Designing a helical minibinder for Pseudomonas SctO

A tryptophan sits on one of the helices of SctO, the stalk subunit of the Pseudomonas type III secretion system, offering a broad aromatic face in a neighborhood rich in glutamine and charged side chains. It marks one end of the site for our 65-residue minibinder.

The target sequence, which may cover just one domain of the protein: MPLSTLVRIKLFKLDKAERDTRQQLAQLRSIETVYQQSIESLQRYRDWRLGEEATLLACHQGQVLERKTLAQWQRQVAAMRAAEACLVETLDEQTRLLDEQLARLRRSQQQLASARQQAEKFNQLQQQAFAEQRSLLEHKEALELEAFTRQGIQTFENP

The starting binder: MKKAIDFVEEFKEIAKSQLKKIEKSIDDDDDDDDDSEIAITLKRILKKLDKTLKELEEIEKIVSD

In silico complex, binder last:
């Protein structure tokens, strides 16, 4: 296979690896944005829940409560805490998705590094081939000039 | 309880968005078992969020009286 064809193949593979890495990075940033939204929403929910539990306590503190009122209060607190546990579970799965996308980006970056090394290697081989070609042409031109000078000297000396 | 309902609805929309992205990734023939398991778990979480939302709405209805 000609060297110029190999260089073109390596450049094509490099371009593909660059596009793939940009795609993986864009997907990672999208996933990070959603993950950050979830963290912020959970933090706001926790702050709200703690305040709401304190408000409910203040409303009921120091009172003799009917059984129905106490059960209702307990159900509110249990439901708010159960909702929090569900949100935490969702966040855990989003963390796994983020970790997987980071691994995909790392693999893509490794492929890009390999493609860059191959493209550079074959570019250097091509430059060496060009330099050898030029050196041979310069040597051939020098030999032709030497032959011309020698022939001219001989013609002048030989009548 | 209205605010709790709002937060759960917000998380439900976030989980739906994530599920759509996972389902698109599976269709691209990139075979990763973690992606399939995450999609199954996200669907389970959405069911739990729906149950939690219904419970919160029931309690809000009682408290509003």
């Amino acid at each position: 296979m000609p060297l110029s064809t190999l260089v073109r193949i390596k450049l094509f593979k490099l371009d593909k690896a660059e596009r793939d890495t940009r795609q993986q990075l864009a997907q990672l940033r999208s996933i990070e944005t959603v993950y950050q939204q979830s963290i912020e929403s959970l933090q706001r929910y926790r702050d709200w829940r703690l305040g709401e539990e304190a408000t409910l306590l203040a409303c009921h503190q120091g009172q003799v409560l009917e059984r129905k009122t106490l059960a209702q209060w307990q159900r509110q607190v249990a439901a708010m805490r159960a909702a929090e546990a569900c949100l935490v579970e969702t966040l855990d799965e989003q963390t796994r998705l983020l970790d997987e996308q980071l691994a995909r980006l790392r693999r893509s970056q490794q492929q890009l590094a390999s493609a860059r090394q191959q493209a550079e290697k074959f570019n250097q081989l091509q430059q060496q081939a060009f330099a050898e070609q030029r050196s041979l042409l310069e040597h051939k031109e020098a030999l032709e000039l030497e032959a011309f000078t020698r022939q001219g000297i001989q013609t002048f000396e030989n009548p | 309880m209205k605010k709790a309902i709002d937060f759960v609805e917000e998380f439900k929309e976030i989980a739906k968005s994530q599920l759509k992205k996972i389902e698109k990734s599976i269709d691209d023939d990139d075979d990763d078992d973690d992606d399939s398991e995450i999609a199954i778990t996200l669907k389970r979480i959405l069911k739990k969020l729906d149950k939690t939302l219904k419970e919160l709405e029931e309690i809000e209805k009682i408290v509003s009286d």

The binder's two helices lie along those of the target. Its first helix meets target W48 and runs past S38 and V34, while its second follows the target surface from R104 back to Q72. Nothing here is measured: the structures are computed, and each change in binding reflects how a prediction model rates that variant's interface. Every round edits the best design so far and is compared with it.

Round 1. What does D35→H do? Binder D35, in an acidic stretch of the second helix, forms a salt bridge with target R104. Result: No real change in binding is predicted, and the edit is dropped. Histidine rests against target E100 and R104, and binder E55 and E58 gain salt bridges to target R75. The original charge pair is either worth little or offset by these contacts.

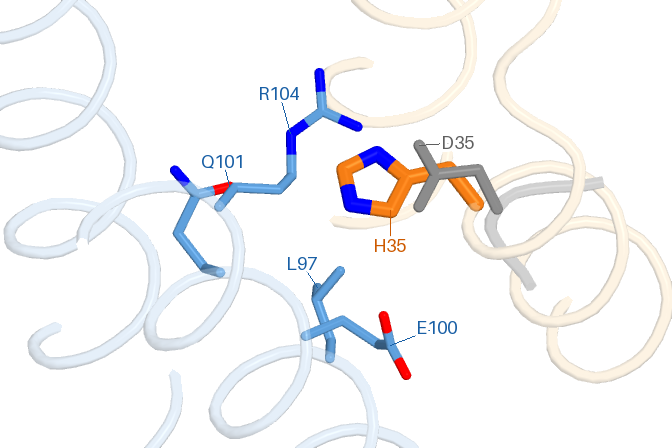
D35→H near target E100 and R104, with the old side chain in gray, the new one in orange and target residues in blue. These views use one predicted model apiece and draw its polar contacts as dashes; the description keeps to bonds found in a majority of the models.

Round 2. How about K3→R, early in the first helix? The binder's lysine lies against target W48. Result: The modelled complex is about as stable as before, so lysine stays. Arginine lies against the same tryptophan, and binder S25 picks up a hydrogen bond to target Q27. Both side chains are long and positive, which probably makes them equivalent beside the ring.

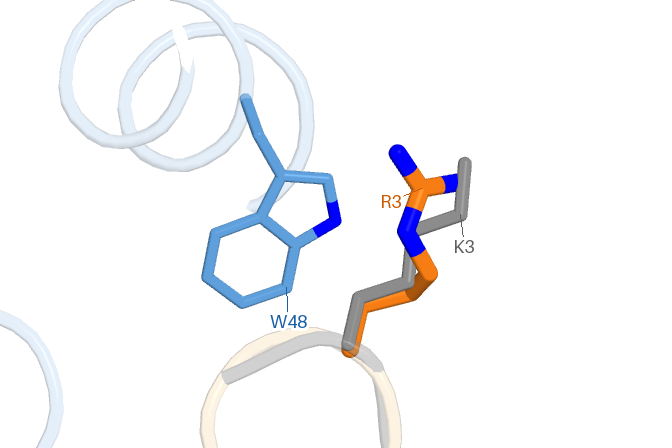
Binder K3→R beside target W48.

Round 3. What happens next door with A4→W? Binder A4 also touches target W48, using only a methyl group. Result: The edit is predicted to destabilize the complex severely and is discarded. The model no longer places the binder with confidence, so there are no new contacts to trust. A likely reason is that alanine sits too close to the target to leave room for a bulky double ring.

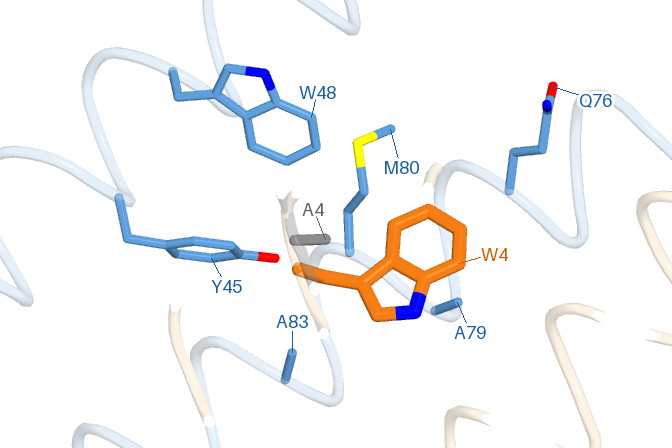
Binder A4→W with target Y45, W48, M80 and their neighbors.

Round 4. Where does I45→V lead? Binder I45, midway along the second helix, packs against target T90 and E93. Result: Predicted binding holds level, and isoleucine remains. Valine touches target E89 and T90, and binder L42 now reaches E93, while binder I14 loses target Q37. The neighboring residues seem able to make up for one less carbon.

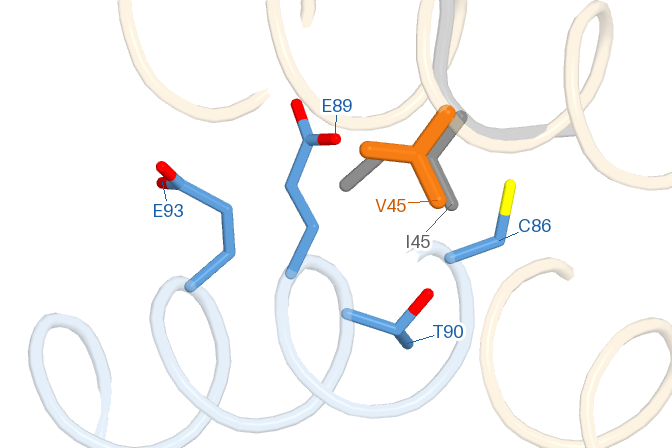
I45→V with target C86, E89, T90 and E93.

Round 5. What comes of D32→E? Binder D32 is another salt bridge partner of target R104. Result: The edit is predicted to leave stability essentially unchanged and is not kept. Glutamate has the same charge on a longer arm, yet finds no steady contact with the target. That suggests this bridge contributes little, as is common for charge pairs exposed to water.

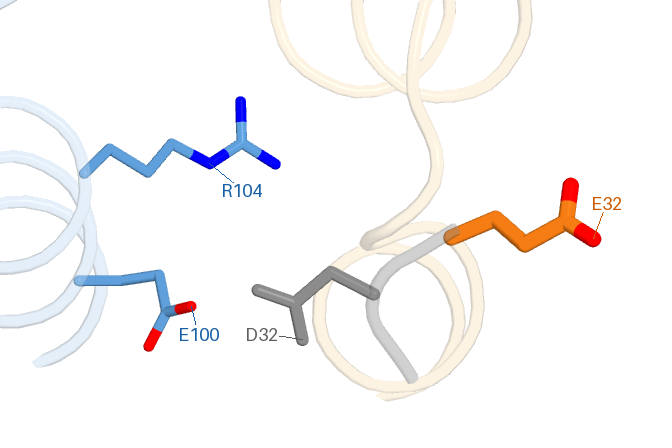
D32→E near target E100 and R104.

Round 6. What is the effect of K48→R? Binder K48, on the second helix, forms a salt bridge with target E89. Result: Arginine is predicted to strengthen binding greatly, and this becomes the best design so far. It packs against target C86 and E89 and makes a salt bridge with E93. Elsewhere, binder Q18 gains a hydrogen bond to target Q94, and binder I14 loses Q37. Arginine's broad, flat tip may cover this surface better than lysine's does, though the contacts alone cannot establish the cause.

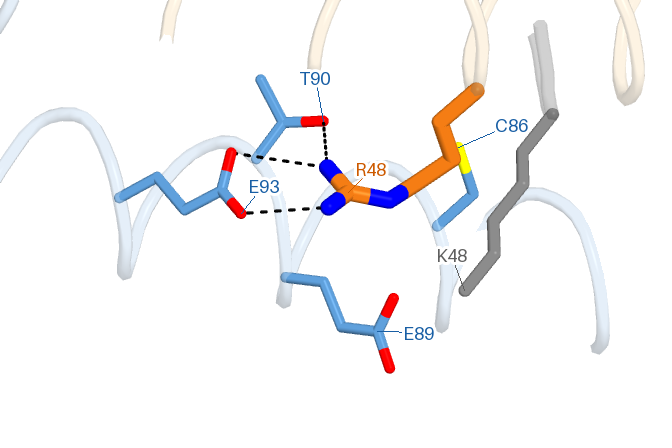
Binder K48→R with target C86, E89, T90 and E93.

Round 7. How does D34→E fare? Binder D34 only grazes target R104 and R107. Result: Binding is expected to stay much the same, so the edit is left behind. The longer glutamate packs against R104 and forms salt bridges with both arginines. These look attractive, but at the edge of the site they may barely repay the cost of shedding water and fixing flexible side chains in place.

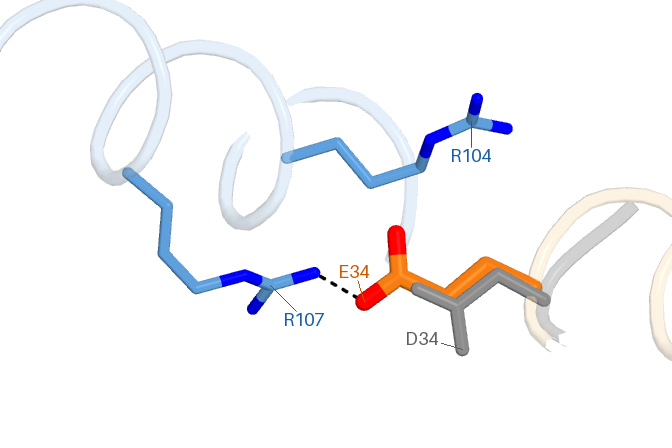
D34→E with target R104 and R107.

Round 8. What follows from T41→V? Binder T41, in the second helix, touches target E93 and L97. Result: The prediction shows no meaningful shift in stability, and threonine stays. Valine, similar in shape but without the hydroxyl, keeps only the L97 contact, and the hydrogen bond from binder Q18 to target Q94 disappears. Neither the hydroxyl nor that bond appears essential.

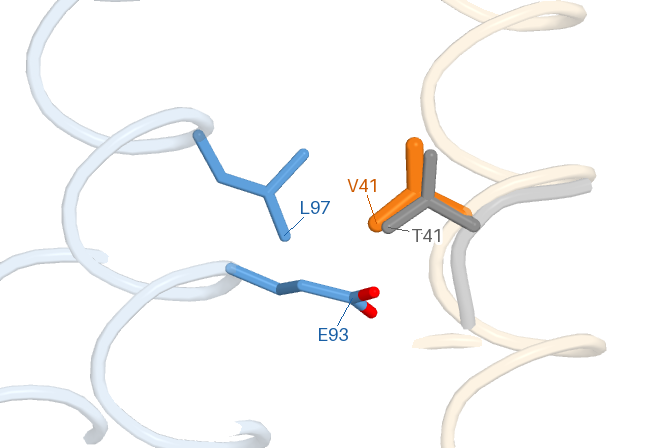
T41→V beside target E93 and L97.

Round 9. What do Q18→L and I59→V do together? Binder Q18, on the first helix, touches target V34 and hydrogen bonds to Q94. Binder I59, late in the second, lies against target R75 and Q76. Result: The pair is predicted to stabilize the complex, and both edits enter the best design so far. L18 packs against target S30, I31 and V34, while V59 keeps the old contacts and adds A79. Binder I14, I22 and D34 gain contacts with target Q37, Q27 and R104 respectively, and binder K21 and T41 lose theirs with target S30 and E93. Leucine plausibly suits the greasy I31 and V34, but with two edits at once, neither can be given the credit.

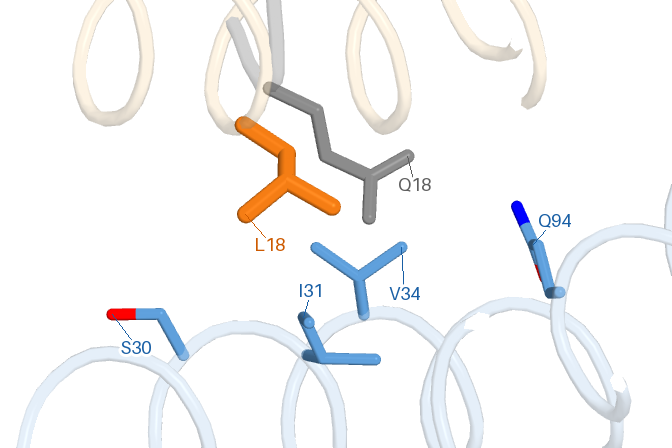
Q18→L with target S30, I31, V34 and Q94.

Round 10. What about reversing a charge with E10→K? Binder E10, in the first helix, forms a salt bridge with target R44. Result: Predicted binding is practically unmoved, and glutamate is retained. Lysine loses the bridge and just brushes target S41. It can probably turn toward the solvent, avoiding repulsion from the arginine.

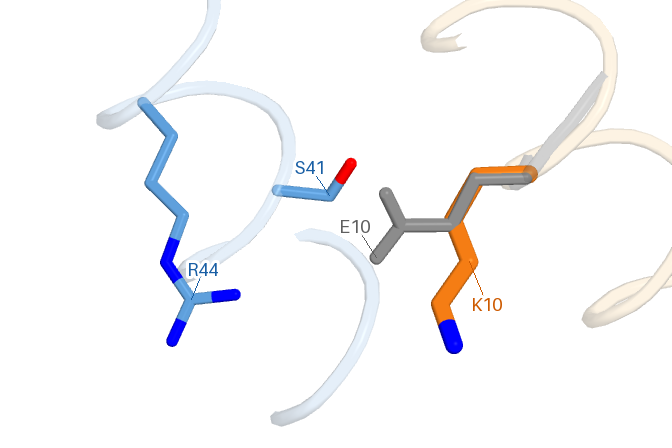
E10→K near target S41 and R44.

Round 11. And a reversal with R48→E? Binder R48 now packs against target C86 and bridges to both E89 and E93. Result: The complex is predicted to be about equally stable, and arginine stays. Glutamate hardly reaches C86 and makes neither bridge. Binder L49 gains target T90, while binder F11 loses S41, L42 and T90. The contacts do not explain this tie, which cautions against attributing the gain in round 6 simply to charge pairing.

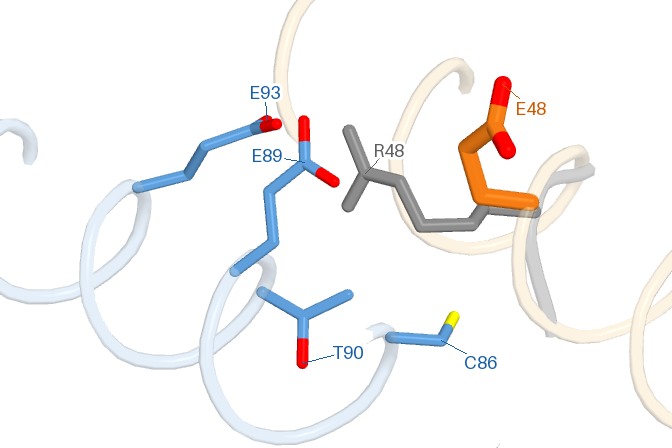
Binder R48→E with target C86, E89, T90 and E93.

Round 12. What does S25→A change? Binder S25, late in the first helix, makes only glancing contact with target Q23 and Q27. Result: The edit comes out neutral for predicted binding and is set aside. Alanine barely meets Q27. With so little contact in this design, the serine hydroxyl probably has little to lose.

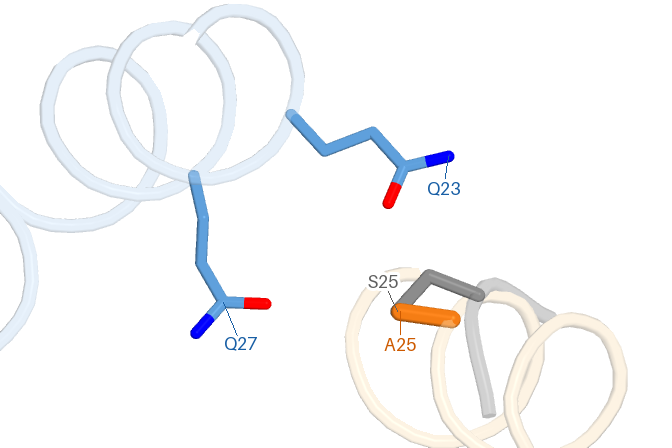
S25→A near target Q23 and Q27.

Round 13. How does the site take R48→W? Again the edit replaces the binder arginine that touches target C86 and pairs with E89 and E93. Result: Computed stability is on a par with the best design so far, which keeps its arginine. Tryptophan lies against E89 and E93, and binder L49 takes over the target T90 contact from binder F11. Positive, negative and aromatic residues have now performed alike here, so no single chemistry seems required in this design, and the earlier advantage over lysine remains unexplained.

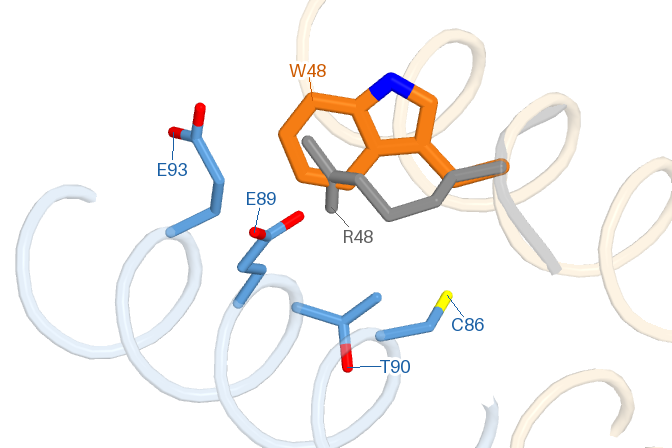
Binder R48→W with target C86, E89, T90 and E93.

Round 14. What happens with K3→T? Binder K3 still lies against target W48. Result: Binding is predicted to be neither stronger nor weaker, and the edit is not adopted. Threonine, short and uncharged, also packs against the ring. Together with the arginine variant, this suggests that position 3 needs neither length nor positive charge.

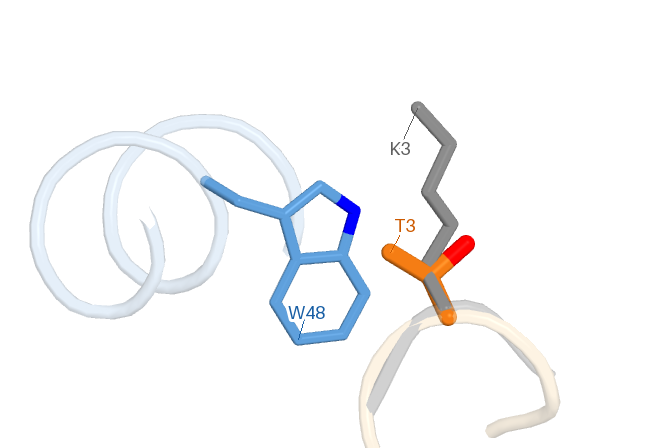
Binder K3→T beside target W48.

Round 15. What is the effect of D35→V? At this point binder D35 hydrogen bonds to target Q27 and forms a salt bridge with R104. Result: The edit is predicted to strengthen binding and joins the best design so far. Valine itself makes no steady target contact. On the binder's first helix, L18 gains target Y35 and Q94, I14 trades V34 for S38, and F11 loses S41 and L42. The benefit may be indirect, through a shift in how that helix sits. Removing the negative charge is unlikely to be the whole story, since histidine brought no gain in the starting design.

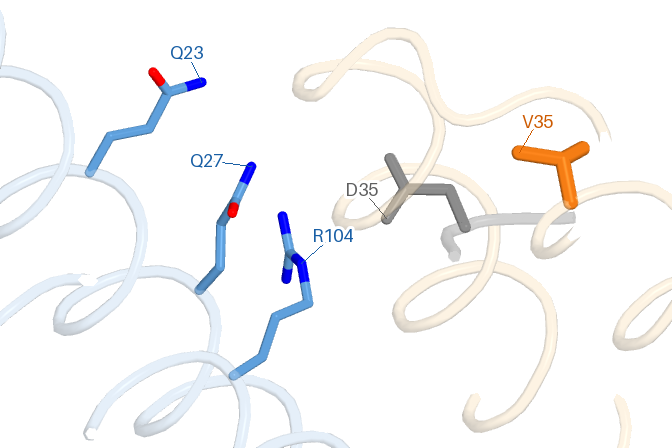
D35→V with target Q23, Q27 and R104.

Round 16. Where does D28→W take us? Binder D28, at the acidic end of the first helix, hydrogen bonds to target Q23 and Q27. Result: No appreciable change in stability is predicted, so aspartate remains. Tryptophan packs against Q23, and binder I62 loses its backbone hydrogen bond to target Q72. This end of the site seems open enough to accept a large ring without rewarding it.

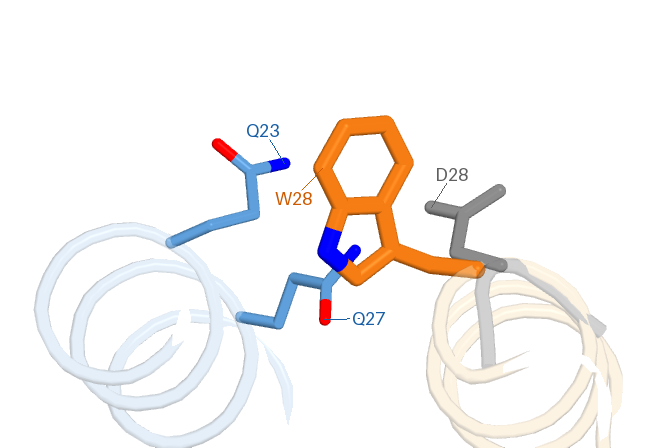
D28→W beside target Q23 and Q27.

Round 17. What does I62→M do? Binder I62, near the end of the second helix, touches target Q72 and makes a backbone hydrogen bond with it. Result: Predicted binding is comparable, and isoleucine stays. Methionine packs against Q72 and R75 but lacks the hydrogen bond, perhaps an even trade at the rim of the interface.

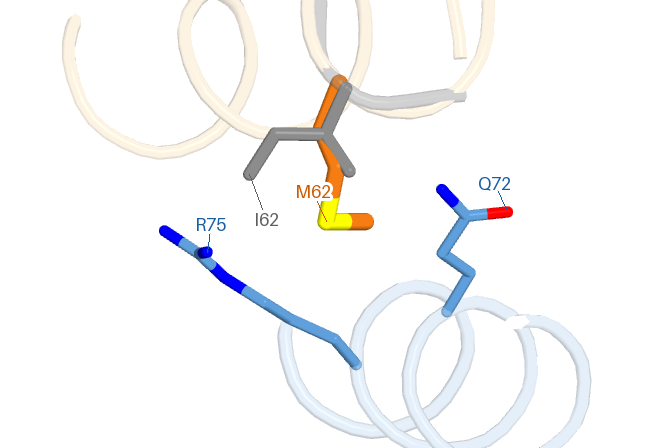
I62→M with target Q72 and R75.

The best design overall carries K48→R, Q18→L, I59→V and D35→V. It has a confidently modelled interface and is predicted to bind far more strongly than the starting design.

Its sequence: MKKAIDFVEEFKEIAKSLLKKIEKSIDDDDDDDDVSEIAITLKRILKRLDKTLKELEEVEKIVSD

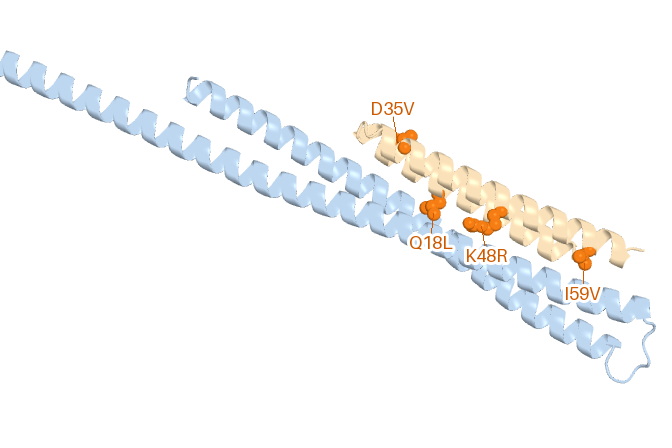
The whole final complex, with the target in pale blue, the binder in pale orange and side chains that differ from the start as orange spheres.

So what does SctO want from a binder? The predictions favor a long, mostly nonpolar face spread over both helices. On the binder's first helix, small A4 and aromatic F7 meet target W48, F11 packs against target S38, L87 and T90, and L18, L19 and I22 cover the patch around target I31, V34, Y35 and L97. On the second, I38, I45, T52, L56 and V59 follow the target from L97 to A79. Many of these positions are never edited, so their role is inferred from the modelled contacts, and leucine at 18 and valine at 59 are supported only as a pair.

At binder position 48, the predictions favor arginine over lysine, although glutamate and tryptophan match arginine in a later design. At position 35 they favor valine over aspartate, apparently without direct contact. Binder positions 3, 10, 25, 28, 32, 34, 41, 45 and 62 tolerate the replacements tried, and extra salt bridges to target R104 and R107 bring no predicted gain. The clearest thing to avoid is bulk at binder position 4, where the predictions strongly favor alanine over tryptophan next to target W48.